# Mutational analysis of a minibinder against a bacterial pyruvate kinase C-terminal domain-containing protein

Target sequence: MKVLWFEGPGPENTEATLRAARERAGELGIRYLVVATSTGRTGLKATEIFRGTGISVVCVTLHAGLWKKYCSPDPEVVRKAEGMGAKFLTATHSLMGNVEAAIKERFGGLPPVELIAHTLYLFSQGTKVAVEVAVMAADAGLIPVDEDVISVAGTDSGADTALVLKPAYSTDFFGLKVREVLAMPR

Starting minibinder, 91 residues: SLEEKFERAFREMFPIMERLLREAAEEAGAGDNPSDDLQDEIFNEAMKRAEKDKPRIRKKYGMSEDDIDDFMEELRYRARRKLLGNRPTPF

Predicted starting complex, target first:
Amino acid sequence: MKVLWFEGPGPENTEATLRAARERAGELGIRYLVVATSTGRTGLKATEIFRGTGISVVCVTLHAGLWKKYCSPDPEVVRKAEGMGAKFLTATHSLMGNVEAAIKERFGGLPPVELIAHTLYLFSQGTKVAVEVAVMAADAGLIPVDEDVISVAGTDSGADTALVLKPAYSTDFFGLKVREVLAMPR
Amino acid sequence: SLEEKFERAFREMFPIMERLLREAAEEAGAGDNPSDDLQDEIFNEAMKRAEKDKPRIRKKYGMSEDDIDDFMEELRYRARRKLLGNRPTPF
């Protein structure tokens, strides 16, 4: 109902973000939660907080090509979350860190999808990532595109942004709708 | 409070993170101006080494297993921003 505005970004906001998402999911009859997670810890916490709701939790990691440089899923954390029913997705990123990054590295310039990502950063880093992981989950067939879902992400780690979205496949990206902002940093 | 525990633990761990980062940089042969990719690899190595301090920090500050994991994530976030700036990760 009311947007939860945080004073700043970052993982300290993770529990508050996820609890706001759970509350609104119950009010709207949401059946799917998508969560960005690098080590899996945010995903596990989401799975724990959403336990007993009947909501399907889809956790989206960095693609494997970035694990050595940045952060990889912790196998024990992933196993625990999967044991509780969460699904994990590792795939090409829909907005950044993909083929366009290779094009930029070799040829320079600003790739068009990177411009979309930077536009979403105006709202928050978590906004860009929440849109990105929802498209990834839709393309993977792990969430439907004909009903609203909640997508949760943050800034570098954890969560600080939660959106109610009508998802879209990547080929129909502009059919995606941000229905509600549930939590976001100022 | 848990917030006070995190702040005290961060004050202890931040100088340790600075040392671990220097050591990892030296072992990687990094100069004064490493590329962004090399900086990220060095930072990730420093964080892996900082995992060795989890049991000690957990015990010293009276944290639960969930609390120490939350602290380590907060440490990663805050140390990255202080030591590498506001550069976004690729996600």

The site on the target, a bacterial pyruvate kinase C-terminal domain-containing protein, combined charged surfaces with a largely hydrophobic pocket. Binder helix 2 lay against target Lys69 and Tyr70, while helix 3 ran past target Arg41, Pro11 and the loop from Thr155 to Gly158. The binder's tail placed Phe91 in the pocket, among target Ala36, Val60, Thr61, Leu62, His93, Val129 and Val133.

All structures and outcomes here were computed, and none was measured by experiment.

## E73Q

The predicted binding outcome for E73Q, relative to the starting design, was a large loss. Binder Glu73 had rested against target Pro11 and Ser157 and hydrogen-bonded to the Gly158 backbone. Glutamine is similar in size but uncharged, and may have accepted that bond less well, although the mutant could not be placed reliably enough to tell. The starting design remained the running best.

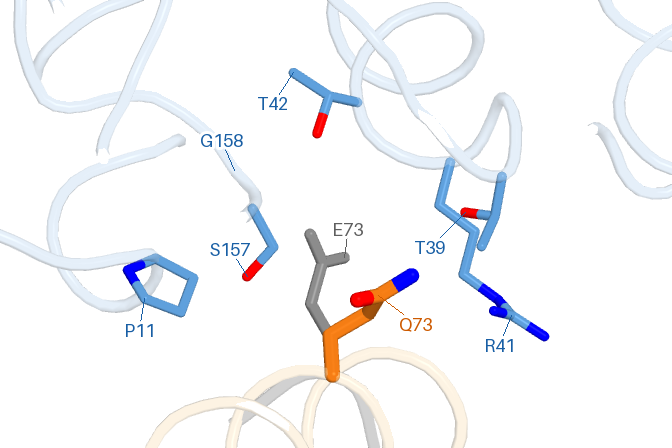
E73Q laid onto the earlier pose near target Pro11, Arg41, Ser157 and Gly158, with the old side chain gray, the new one orange and target residues blue. Each close-up shows one of several predicted models, with close polar atoms joined by dashes; the text counts only contacts that most of the models share.

## T89V

In the computational screen, T89V was predicted to strengthen binding, and it became the running best. In the binder's tail, Thr89 had touched only target Asp156. Val89 kept that contact, added a backbone hydrogen bond to it and reached target Tyr70, suggesting that a methyl suited the aromatic ring better than a hydroxyl. Binder Pro90 gained a backbone hydrogen bond to target His93, although the tail lost contact with target Leu66 and Val129.

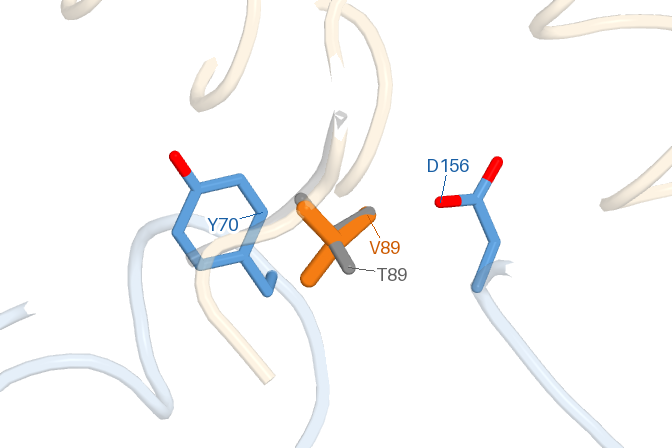
T89V with target Tyr70 and Asp156.

## D37Y, E73V, Y77L and P90M

The D37Y/E73V/Y77L/P90M mutant was flagged by prediction as probably far looser than the running best. No reliable complex emerged. Previously, binder Asp37 had formed a salt bridge with target Lys69, binder Glu73 and Tyr77 had met target Pro11, and binder Pro90 had touched target Tyr70. With helix 2, helix 3 and the tail altered together, no single mutation could be blamed.

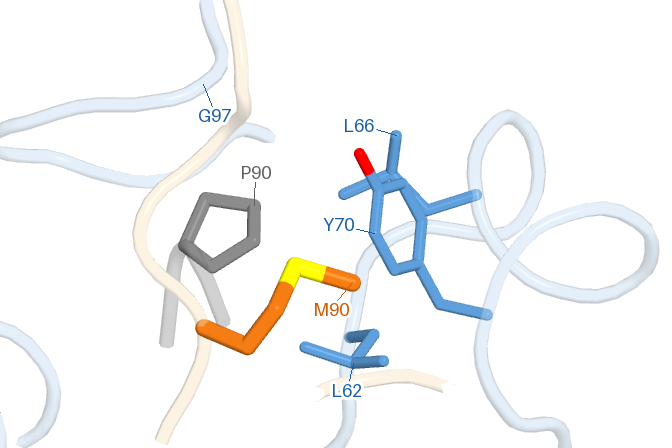
P90M with target Leu62, Leu66, Tyr70 and Gly97.

## N44H and F91L

The N44H/F91L mutant was expected to lose affinity for the target. Binder His44 stayed against target Lys69 and Tyr70 but lacked the asparagine's hydrogen bond to the Lys68 backbone. In the pocket, binder Leu91 gained target Val129 and Glu132 but lost Ala36, Val60, Val133 and Met136, as though it were too small to fill the space. Either mutation could have been responsible.

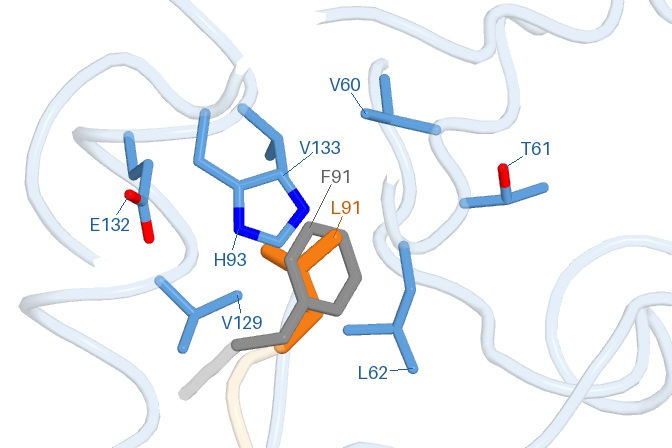
F91L among target Val60, Leu62, His93, Val129 and Val133.

## R80V

For R80V, the computed outcome against the running best was a large loss. Binder Arg80, on helix 3, had only grazed target Tyr70 and Asp156, yet the mutant had no dependable binding geometry. Such light contacts did not explain the result. The lost positive charge or valine's low helix propensity may have contributed.

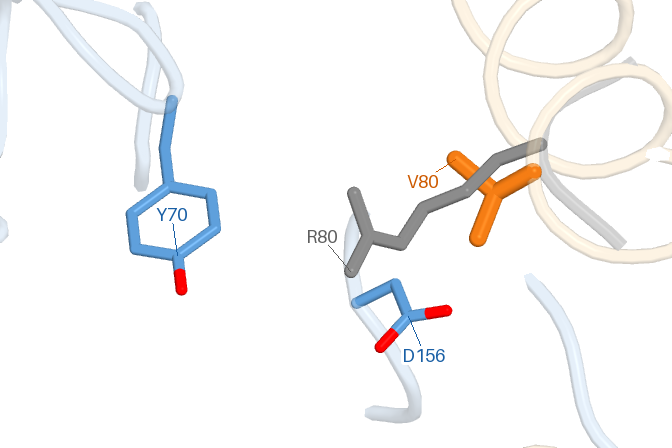
R80V laid onto the earlier pose beside target Tyr70 and Asp156.

## D69N and E74R

Together, D69N and E74R were predicted to strengthen binding greatly, and both were carried forward. On helix 3, binder Glu74 had sat near the like-charged target Glu12, whereas Arg74 lay against both Glu12 and Pro11. Binder Asn69 replaced a salt bridge to target Arg41 with a hydrogen bond, and that arginine paired with binder Glu51 while releasing binder Asp70. Relief of charge repulsion was a plausible cause, but neither mutation was tested alone.

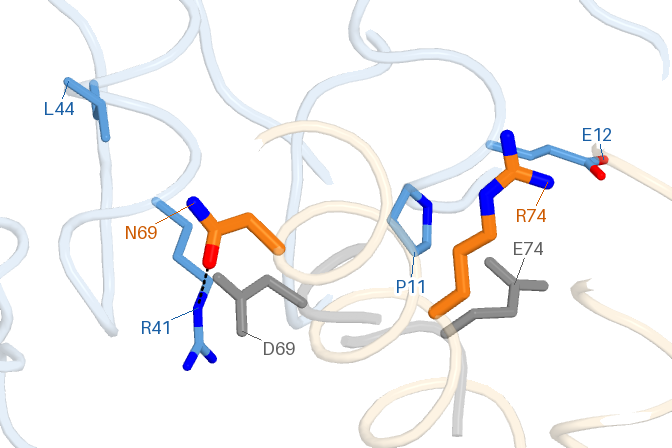
E74R and D69N with target Pro11, Glu12, Arg41 and Leu44.

## M47F and R78K

Modelling marked M47F with R78K as probably much looser than the running best. Neither binder position, on helices 2 and 3 respectively, touched the target consistently before or after. Elsewhere the tail gained contacts, but binder Glu51 lost its salt bridge to target Arg41, and binder Asn44 its hydrogen bond to the target Trp67 backbone. The effect was presumably indirect.

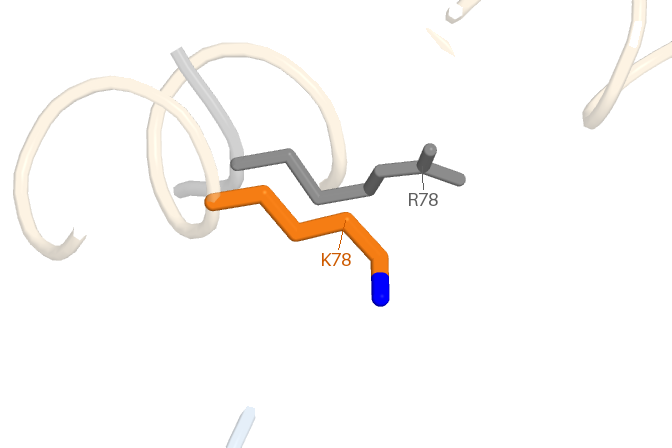
R78K, with no target residue close enough to be drawn.

## E51A, D66E, L84V and V89P

The E51A/D66E/L84V/V89P mutant was predicted to lose affinity. Binder Ala51 could not pair with target Arg41, although binder Glu66 gained a salt bridge to target Lys45, and position 84 stayed out of contact. Binder Pro89 left target Tyr70 and Asp156 and merely brushed Met96, Tyr121 and Gln125. Proline lacks an amide hydrogen, which might explain the lost backbone bond to target Asp156, but the whole binder also shifted, obscuring individual effects.

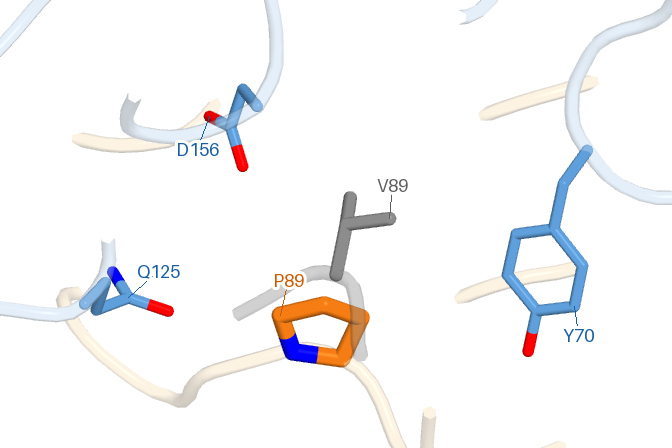
V89P with target Tyr70, Gln125 and Asp156.

## F6Y, A24V, R78K and L83F

The modelled outcome for F6Y/A24V/R78K/L83F was a gain, and this mutant became the running best. None of these binder positions, on helices 1 and 3, made persistent target contact in either form. The only addition was between binder Pro88 and target Tyr121, so the contacts left the gain largely unexplained. R78K, earlier part of a large loss, was evidently tolerable in this combination.

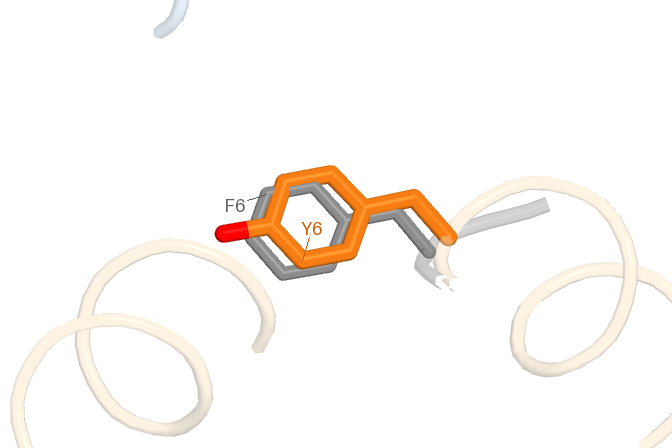
F6Y, with no target residue near enough to be shown.

## R74L and P90L

In the screen, R74L with P90L was predicted to weaken binding severely. Binder Leu74 still touched target Glu12 but offered no complementary charge and lost target Pro11. Binder Pro90 had nestled against target Leu62, Leu66 and Tyr70, with a backbone hydrogen bond to Lys128, whereas Leu90 reached only target Met96. The rigid proline ring may have held the tail in place, although its contribution could not be separated from the arginine's.

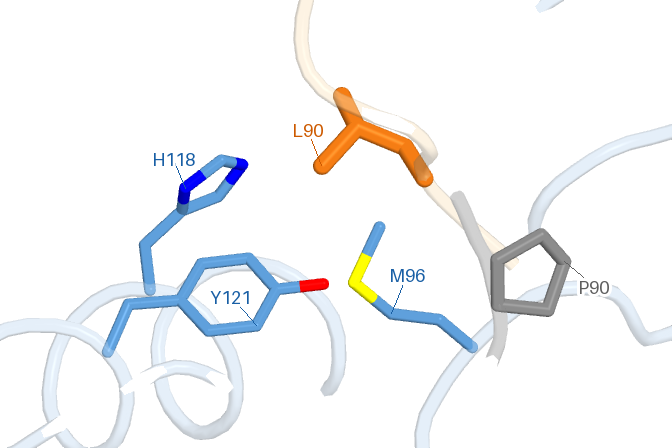
P90L, with the old binder laid onto the new pose, near target Met96, His118 and Tyr121.

## M47F

Alone, M47F was computed to be probably looser than the running best. Binder residue 47 again made no lasting target contact, and again the links from binder Asn44 to target Trp67 and from binder Glu51 to target Arg41 disappeared. The repetition suggested that a rigid ring in place of flexible methionine disturbed the seating of helix 2.

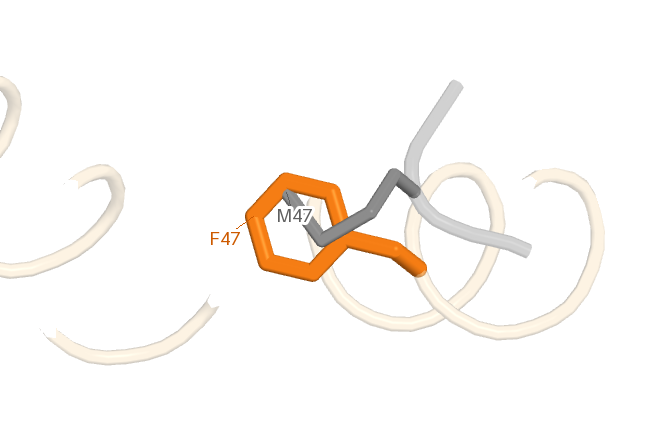
M47F, with no target residue within drawing distance.

## N44M

The N44M mutant was expected to have lower affinity than the running best. Binder Asn44 had hydrogen-bonded to the backbone of target Trp67 and Lys68 while lying against Lys69 and Tyr70. Methionine retained only the contact with target Tyr70. This stretch of backbone apparently suited a short amide, whose hydrogen bonds a nonpolar side chain could not replace.

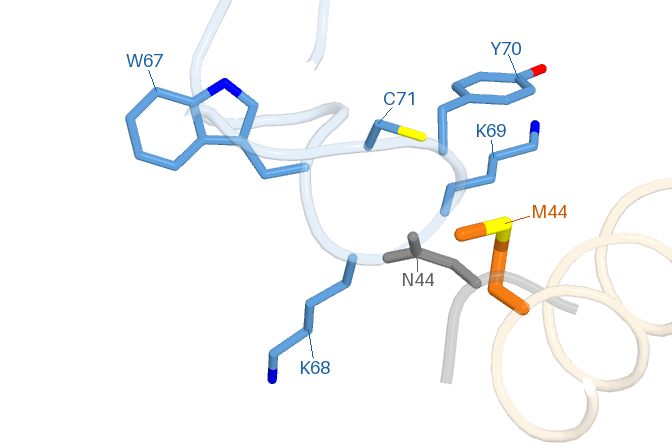
N44M beside target Trp67, Lys68, Lys69, Tyr70 and Cys71.

## M47F and M72F

Compared with the running best, the predicted outcome for M47F with M72F was a loss. Binder Met72, on helix 3, had leaned on target Arg41, but neither new phenylalanine held a target contact. Binder Glu51 again lost its salt bridge, although binder Arg74 gained one with target Glu12. Because M47F was unfavorable alone, the effect of M72F remained uncertain.

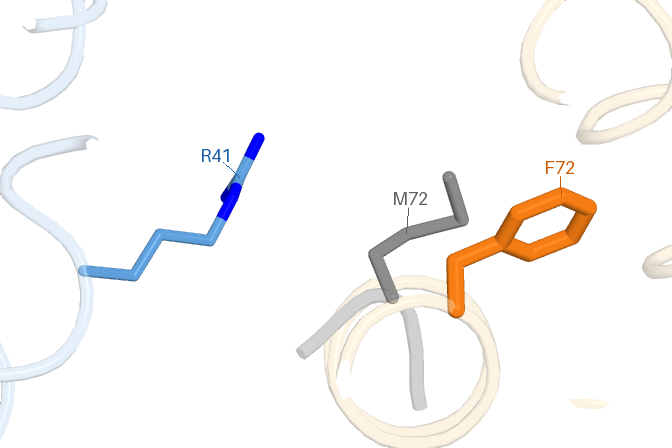
M72F with target Arg41.

## E41D, E73R, R76L and P90V

The combination E41D/E73R/R76L/P90V was predicted to weaken binding sharply. No trustworthy placement was found. Binder Glu73 had formed a hydrogen bond to target Thr39 and a salt bridge to Arg41, which an arginine would probably repel. The other mutations also put contacts at risk: binder Glu41 with target Lys68 and Lys69, binder Arg76 with target Cys71, and binder Pro90 with target Leu62, Leu66 and Tyr70.

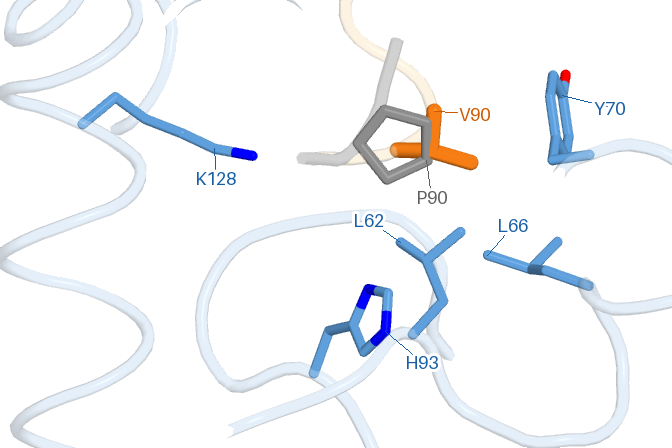
P90V among target Leu62, Leu66, Tyr70, His93 and Lys128.

## E65K, N69R, E73K and P88V

Prediction flagged E65K/N69R/E73K/P88V as probably far looser than the running best. Its bound arrangement was also uncertain. Binder Glu65 had paired with target Lys80, and binder Asn69 and Glu73 had met target Arg41, so the new positive charges plausibly faced repulsion. P88V additionally replaced the binder proline that touched target Tyr121.

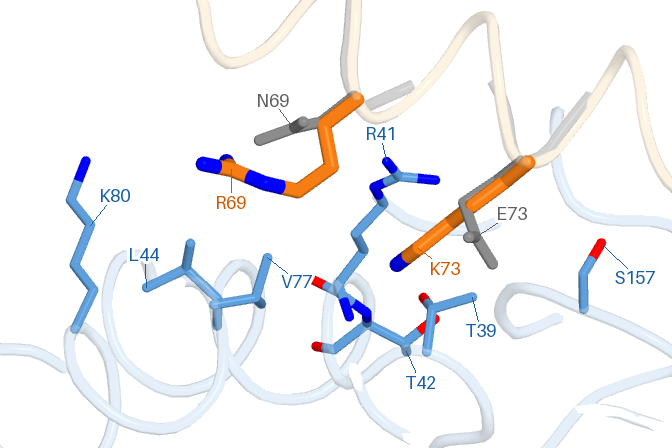
E73K and N69R laid onto the earlier pose near target Thr39, Arg41, Lys80 and Ser157.

## E73M and F91Y

The E73M/F91Y mutant was expected to keep roughly the affinity of the running best, and was not carried forward. Binder Met73 lost the polar bonds to target Thr39 and Arg41, but lay along Arg41 and Thr42 and kept its backbone hydrogen bond to Ser157. Binder Tyr91 retained only target Leu62 and Val129. These diminished contacts did not explain the even result, which suggested that a negative charge at binder position 73 was not indispensable in this background.

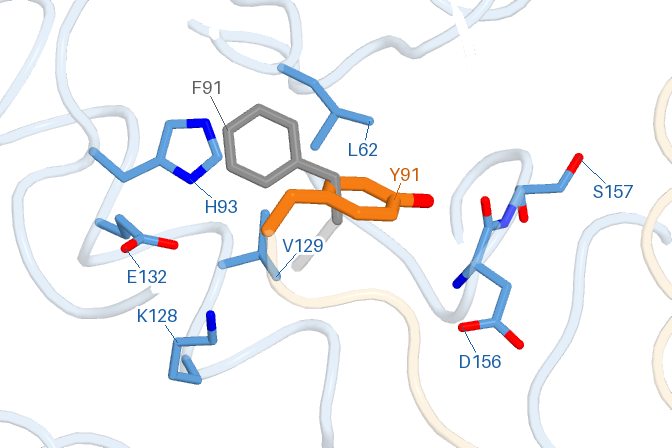
F91Y with target Leu62, His93, Val129, Glu132 and Asp156.

## The final design and what the predictions favored

The best design overall carried F6Y, A24V, D69N, E74R, R78K, L83F and T89V. It had a confidently modelled interface and was predicted to bind far better than the starting design.

Final sequence: SLEEKYERAFREMFPIMERLLREVAEEAGAGDNPSDDLQDEIFNEAMKRAEKDKPRIRKKYGMSEDDINDFMERLRYKARRKFLGNRPVPF

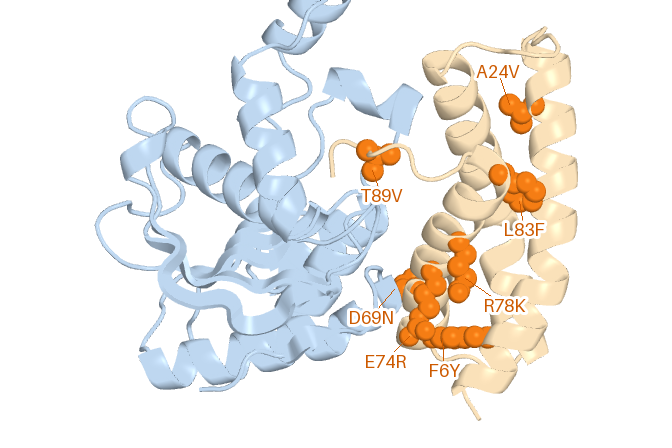
The whole final complex, with the target pale blue, the binder pale orange and the side chains that differ from the start as orange spheres.

In the binder's tail, the predictions favored nonpolar side chains: Val89 against target Tyr70 and Asp156, Pro90 beside it, and Phe91 in the pocket. Only the valine's benefit was isolated, and tyrosine at position 91 was tolerated alongside E73M.

On helix 2, they favored Asn44 for bonding to the target backbone, with acidic binder residues at 37, 40 and 41 near target Lys69 and at 51 near target Arg41. On helix 3, they favored Asn69 together with Arg74, which placed a positive charge by target Glu12, while binder Tyr77 stayed against target Pro11. Binder position 73 suited glutamate, or methionine when paired with F91Y.

The predictions argued directly against E73Q, R80V, N44M and M47F, a reminder that even residues with little target contact can matter. Less directly, since these mutations came only in combinations, they argued against replacing binder Pro90, shrinking Phe91 to leucine, or facing target Arg41 and Lys80 with additional positive charge.